A tryptophan on one of the helices is the most distinctive residue of this site, which lies on a bacterial four helix bundle protein. Around it are valines, alanines and tyrosines, along with several charged side chains. The binder is a 120-residue nanobody, numbered sequentially along its chain rather than by an antibody scheme.

Target sequence: MQEERRSISSYRDLVVWNAAVDLAVNCYDITTRFPAHELYGMTSQIRRSSTSIAANIAEGHGRESTGAFIQFLRIAQGSLKELETHMVISGRVGLIGQQEMDDILMKASHIGKMLRSMTRSLQRRTS

Starting binder: QVQLVESGGGLVQAGGSLRLSCAASGSDISVAYWGWYRQAPGKQREVVATSLVSGSTKYADSVKGRFTISRDNDKNTVDLQMNNLKPEDTADYYCRAIVFTPGPGLQDYWGQGTQVTVSS

Backbone model:
Amino acid sequence: MQEERRSISSYRDLVVWNAAVDLAVNCYDITTRFPAHELYGMTSQIRRSSTSIAANIAEGHGRESTGAFIQFLRIAQGSLKELETHMVISGRVGLIGQQEMDDILMKASHIGKMLRSMTRSLQRRTS
Amino acid sequence: QVQLVESGGGLVQAGGSLRLSCAASGSDISVAYWGWYRQAPGKQREVVATSLVSGSTKYADSVKGRFTISRDNDKNTVDLQMNNLKPEDTADYYCRAIVFTPGPGLQDYWGQGTQVTVSS
Repeated sequence: MQEERRSISSYRDLVVWNAAVDLAVNCYDITTRFPAHELYGMTSQIRRSSTSIAANIAEGHGRESTGAFIQFLRIAQGSLKELETHMVISGRVGLIGQQEMDDILMKASHIGKMLRSMTRSLQRRTS
Repeated sequence: QVQLVESGGGLVQAGGSLRLSCAASGSDISVAYWGWYRQAPGKQREVVATSLVSGSTKYADSVKGRFTISRDNDKNTVDLQMNNLKPEDTADYYCRAIVFTPGPGLQDYWGQGTQVTVSS
């Protein structure tokens, strides 16, 4: 079934937003296997930082100014770096395996490239 | 507050087809993950097909090539087109949704199931 898509006026049409939501789902799945004593520790930190990436992209897209959008994309980049740090720590303390860590870091790197590319594109539109 | 409603199950002869549907109730929700699962009597529940919001899909080996998952993000629905059905596909089928909400984050929901019976 083919469905007519709306123009890129919705944050849900952004490739980077969709990738960020996918990453958050992957992190949700990985952290379901963490021990209960991590519920308010690393589980909470990973889930918060991963969902914040998509949330800040959406918030920025909803702003009327390009400068505000850029600011929220930079906040999303910060959340991405926080998530990467939690993943490295989780790998070093044995909460996740090397393959799981590498897979998440690869997806995060791809999102980071998209955020930087979008920020540069928006900066060229402002003088 | 999100409710999942499955439909489309029933009795079908081997070689036939069915289309299962699942709809998520609620406004302004974003379904980050759709999954179809099945449980045959006396068996553990198994994943059949999944769809991420990006369009990435995965299938169990036993159904690959015969089943197709598709989603409609505007209607918040997911379908499972099941072709060339076999008696071993007989099971209760469940839809699952992980819904993204900026405040509470990801929330996990399950449907109540729909029965599929494939007769020989």

All structures and changes in binding described here come from computation, and none has been measured. The starting design serves as the first running best.

Trial 1 changes L to S at position 52, in CDR2, where the leucine rests against target D22 and V25. Predicted affinity stands far below that of the running best. The variant has no reliable pose, and the mutation is dropped. Serine is small and polar, so it probably cannot cover the surface that leucine buries.

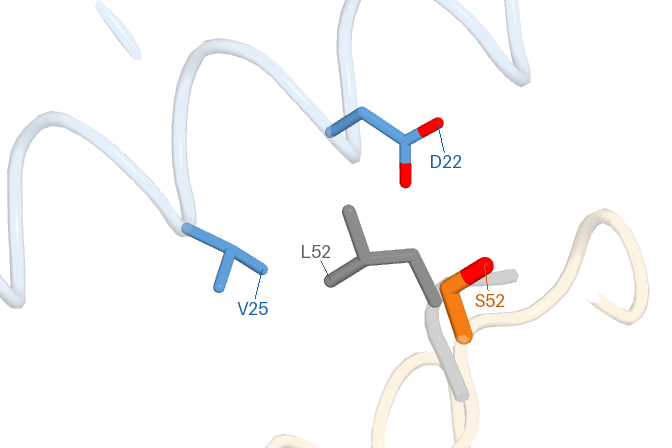
L to S at position 52 beside target D22 and V25, with the old side chain in gray, the new one in orange and target residues in blue. Dashes in these pictures mark polar contacts in a single prediction; only those that persist from model to model count as bonds in the text.

Trial 2 combines I to W at position 29 in CDR1 with L to P at position 106 in CDR3. The backbone of I29 hydrogen bonds to target R12, and L106 lies against target A24, Y28 and T51. The binder is now predicted to bind much less readily. No dependable pose emerges, and neither mutation is kept. Proline may distort CDR3 and tryptophan may crowd CDR1, but the two effects cannot be separated.

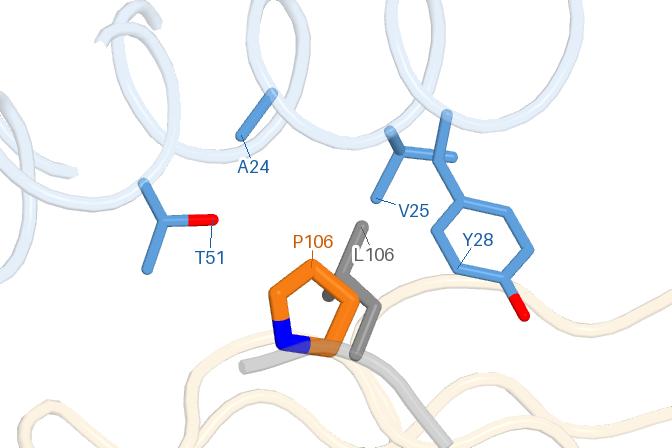
L to P at position 106, with target A24, V25, Y28 and T51.

Trial 3 makes A to V at position 32 in CDR1 and V to A at position 53 in CDR2. A32 only grazes target V21 and V25, while V53 contacts target V21. Under these mutations, modelled binding is better, and both are carried forward. V32 packs against target W17 and V21, while A53 meets target N18 and forms a backbone hydrogen bond to target D22. Binder R96 gains a salt bridge with target D29, binder I98 shifts from target Y28 to V25, and binder L52 loses V25. Adding bulk in one loop and trimming it in the other may let the binder seat more closely, although neither mutation is tested alone.

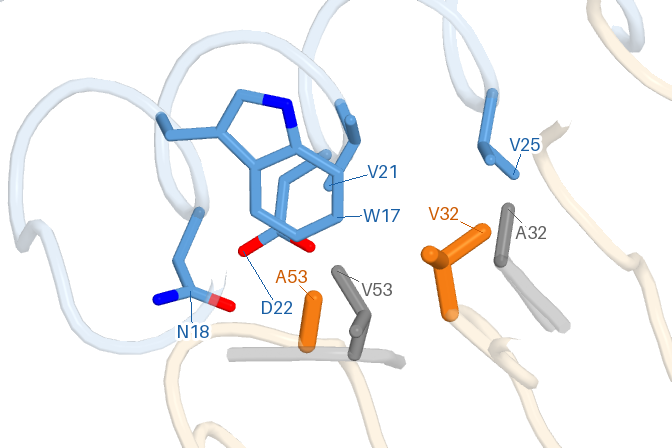
V to A at position 53 and A to V at position 32, with target W17, N18, V21, D22 and V25.

Trial 4 introduces A to Y at position 53, F to Y at position 100 and D to L at position 108. A53 touches target N18 and D22. In CDR3, F100 sits among target W17, V21, A54 and A55, and D108 lies against target Y28. The variant's computed binding is judged far worse than that of the running best. It cannot be placed with confidence and is discarded. Tyrosine may be too large for position 53, but any of the three mutations could be responsible.

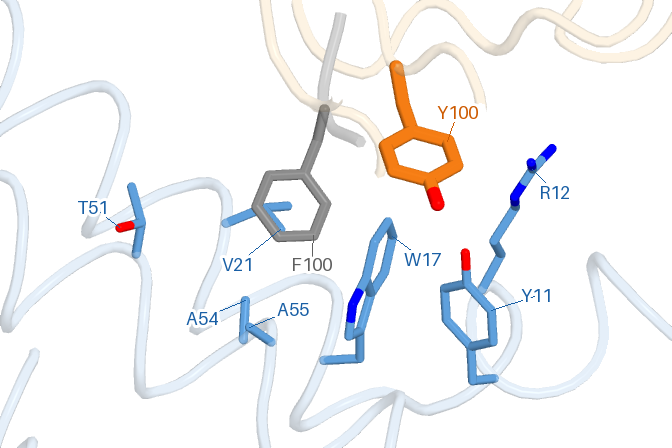
F to Y at position 100, overlaid on the earlier design's pose, with target residues including W17, V21, A54 and A55.

Trial 5 makes F to Y at position 100 alone, adding a hydroxyl to the ring that contacts target W17, V21, A54 and A55. In the prediction, this variant looks like a much worse binder, and F100 stays. The tyrosine touches target Y11 and W17 but no longer reaches V21 or the alanines. That largely nonpolar patch probably has neither room nor a good partner for a hydroxyl. This mutation could by itself account for the result of trial 4.

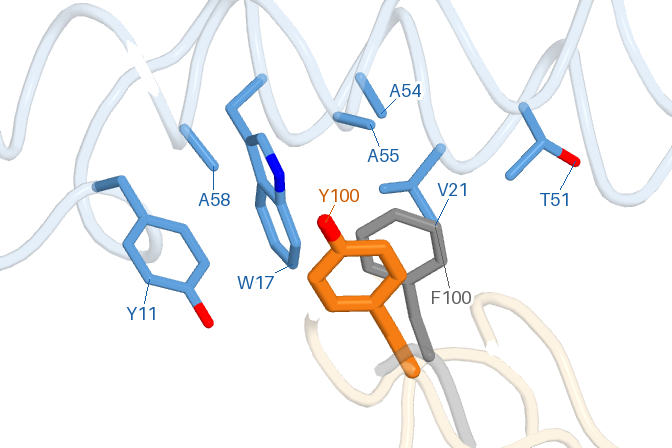
F to Y at position 100, with target residues including Y11, W17, V21, A54 and A55.

Trial 6 pairs A to G at position 53 with I to L at position 98 in CDR3. A53 contacts target N18 and D22, and I98 rests on target V25. Expected affinity falls far below that of the running best. With no credible pose, the pair is set aside. Glycine removes a methyl group and may loosen CDR2, while leucine branches differently from isoleucine, and either change could spoil the fit.

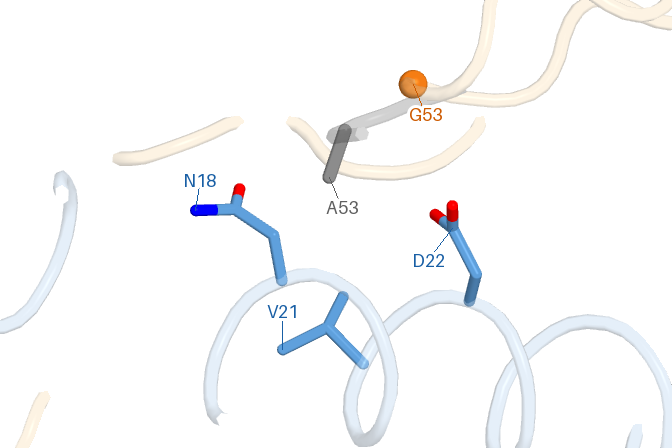
A to G at position 53, with target N18, V21 and D22.

Trial 7 changes Y to R at position 33, a CDR1 residue whose ring lies against target V25. The binder is now expected to bind far less readily. Its pose is uncertain, and Y33 is retained. A flexible, charged side chain is probably a poor cover for valine, even with acidic target residues nearby.

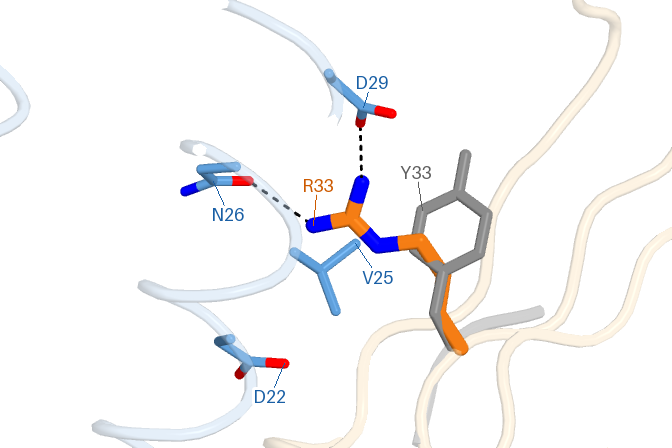
Y to R at position 33, with target D22, V25, N26 and D29.

Trial 8 makes V to W at position 32, Y to F at position 33 and L to M at position 106. V32 contacts target W17 and V21, Y33 contacts V25, and L106 spans A24, V25, Y28 and T51. Under these mutations, predicted binding is worse, and the running best is unchanged. W32 reaches target V21, A24, T51 and A54, F33 keeps V25, and M106 keeps all but V25. Binder I98 moves from target V25 to Y28, and binder F100 loses target W17 and A54. The new tryptophan may compete with F100 for space, though its effect is not isolated.

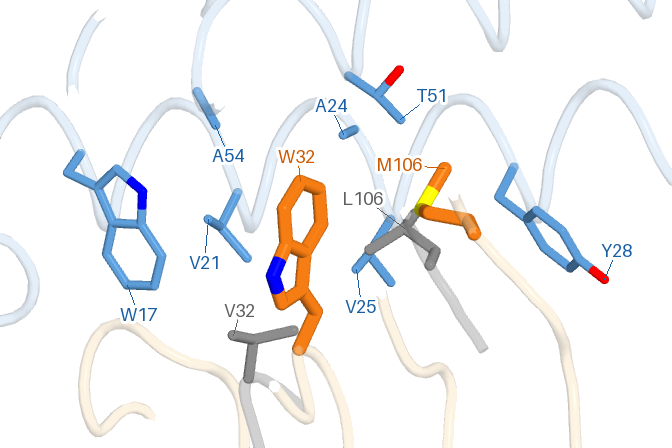
L to M at position 106 and V to W at position 32, with target residues including W17, V21, Y28, T51 and A54.

Trial 9 changes S to D at position 54 in CDR2, where the serine hydrogen bonds to target D22 through both backbone and side chain. Against the running best, the variant's modelled binding is judged far worse. No reliable pose is found, and the serine stays. Aspartate lacks the hydroxyl donor and brings a negative charge toward D22, so repulsion is a likely cause.

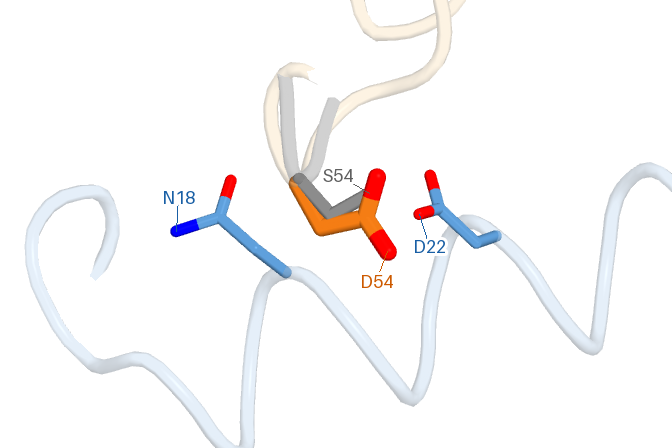
S to D at position 54, overlaid on the earlier design's pose, with target N18 and D22.

Trial 10 combines D to S at position 28, Y to P at position 33 and F to L at position 100. D28 in CDR1 only brushes target R12, Y33 covers target V25, and F100 occupies the patch beside target W17. By computation, the variant looks like a much worse binder. It has no well-defined pose and is not kept. The loss of two aromatic rings from the interface is a plausible cause, but no single mutation can be blamed.

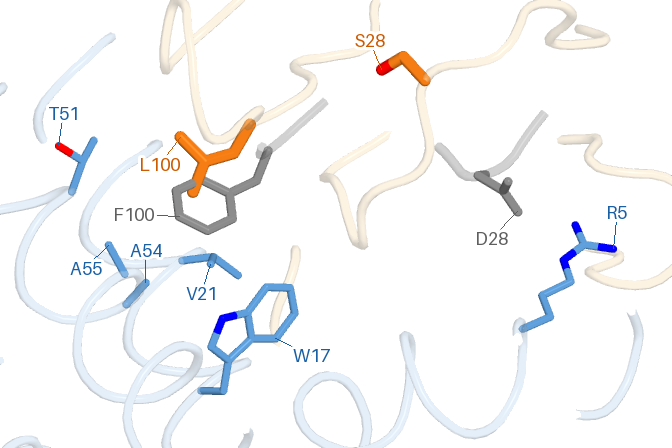
F to L at position 100 and D to S at position 28, overlaid on the earlier design's pose, with target residues including R5, W17, A54 and A55.

Trial 11 changes F to N at position 100, replacing the ring that meets target W17, V21, A54 and A55 with a small amide. Predicted affinity stands far below that of the running best. The variant cannot be positioned reliably and is dropped. Together with the tyrosine result, this suggests that the patch disfavors polar groups on side chains of either size.

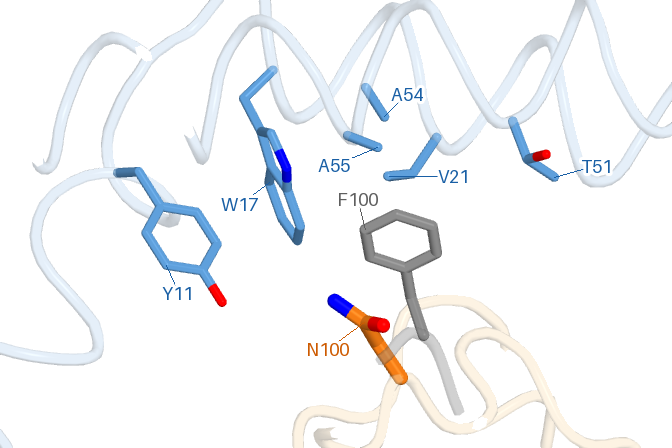
F to N at position 100, overlaid on the earlier design's pose, with target residues including W17, V21, A54 and A55.

Trial 12 makes V to L at position 32, A to G at position 53 and F to T at position 100. V32 and F100 both touch target W17 and V21, and A53 lies by target N18 and D22. The binder is now predicted to bind much less readily. No trustworthy pose results, and none of the mutations is kept. A small, polar threonine at position 100 could be enough to explain this, but the other two may contribute.

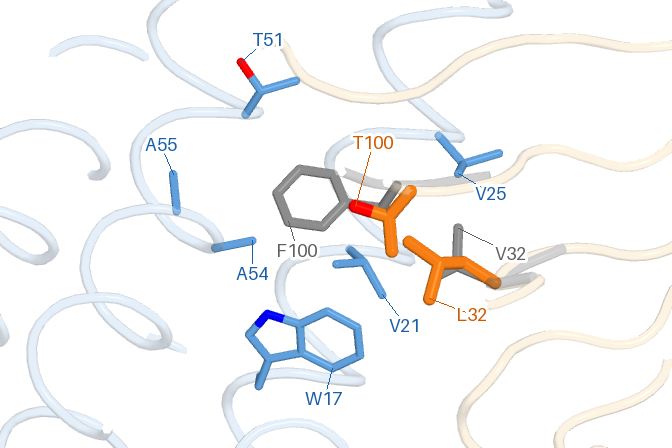
F to T at position 100 and V to L at position 32, overlaid on the earlier design's pose, with target residues including W17, V21, A54 and A55.

Trial 13 changes S to G at position 30 in CDR1, where the serine lies against target R12. Under this mutation, computed binding is better, and the variant becomes the running best. G30 makes only faint contact with R12, so the contacts do not explain the gain. Glycine may allow a backbone shape that suits the loop.

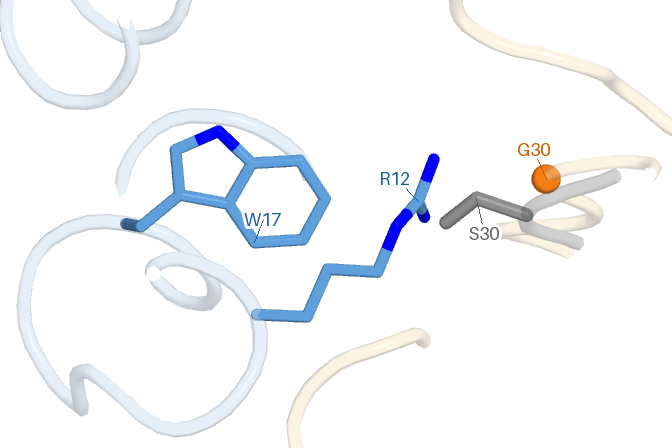
S to G at position 30, with target R12 and W17.

Trial 14 makes V to A at position 31 in CDR1, along with V to I at position 99 and P to L at position 102 in CDR3. Neither valine has a lasting contact with the target, and P102 just grazes target A55. The variant's predicted binding is judged better than that of the running best, and all three mutations are carried forward. A31 and I99 still make no consistent contact, while L102 packs against A55. Binder F100 gains a backbone hydrogen bond to target R12 and loses contact with target T51. Fuller nonpolar coverage of A55 may help, as may a change in loop shape, but the credit cannot be divided.

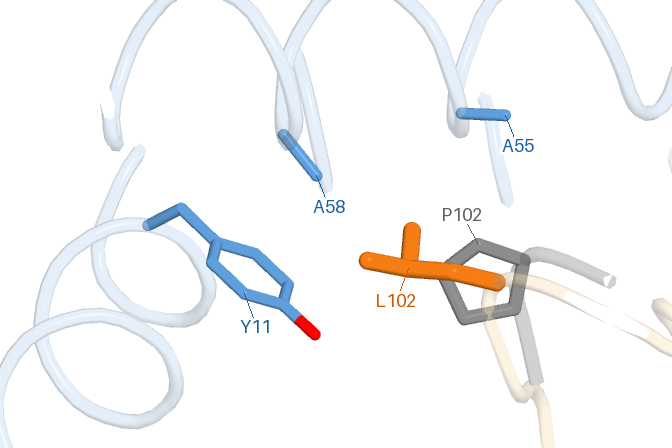
P to L at position 102, with target Y11, A55 and A58.

Trial 15 changes L to Y at position 102, where the leucine rests on target A55. In the prediction, the variant looks like a far worse binder, and L102 stays. The tyrosine still contacts A55, so the contacts do not account for the loss. Its long ring and hydroxyl may fit less well than the compact, nonpolar proline or leucine.

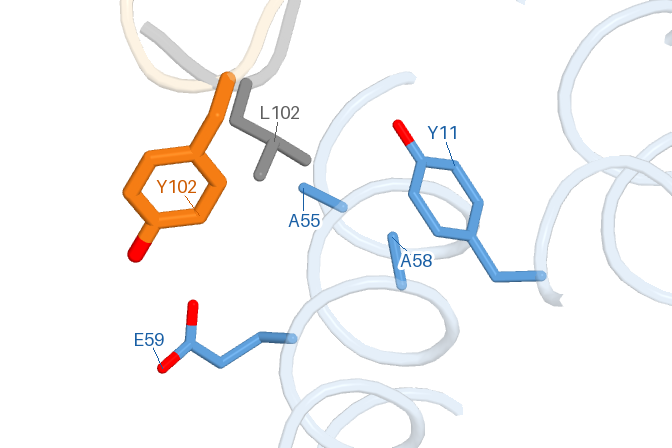
L to Y at position 102, with target Y11, A55, A58 and E59.

The best design overall is that of trial 14, which is predicted to bind far better than the start and has a confidently modelled interface. It differs from the start at G30, A31, V32, A53, I99 and L102.

Final binder: QVQLVESGGGLVQAGGSLRLSCAASGSDIGAVYWGWYRQAPGKQREVVATSLASGSTKYADSVKGRFTISRDNDKNTVDLQMNNLKPEDTADYYCRAIIFTLGPGLQDYWGQGTQVTVSS

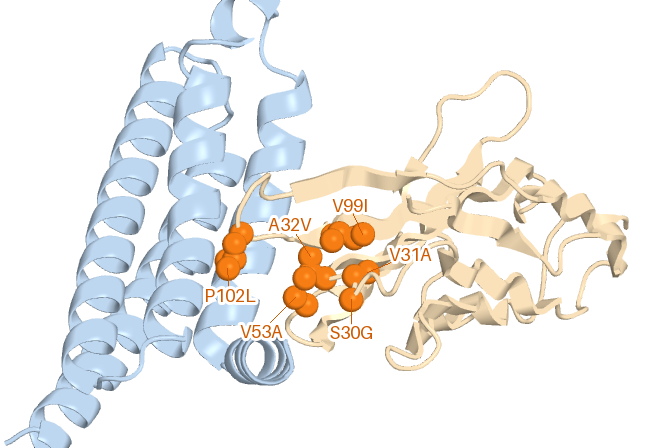
The final complex, with the target in pale blue, the binder in pale orange and the side chains that differ from the start as orange spheres.

The predictions favor a binder that covers the target's nonpolar surface with closely sized side chains. Binder F100 lies against target W17, A54 and A55, with V32 beside it on W17 and V21 and L102 on A55. Binder Y33 and I98 cover target V25, while L106 spans A24, V25, Y28 and T51. Around target D22, the favored arrangement is leucine at binder position 52, a small alanine at 53 and a hydrogen-bonding serine at 54. Binder R96 pairs with target D29, and the backbones of binder G30 and F100 hydrogen bond to target R12 in the final model. Binder K58 lies near the like charge of target K107, a possible weakness that no trial examines.

The predictions most clearly disfavor tyrosine or asparagine at binder position 100, serine at 52, arginine at 33, aspartate at 54 and tyrosine at 102. Larger residues at 32, glycine or tyrosine at 53, and proline at 33 or 106 also appear in variants predicted to bind worse, but only alongside other mutations, so the case against them is weaker.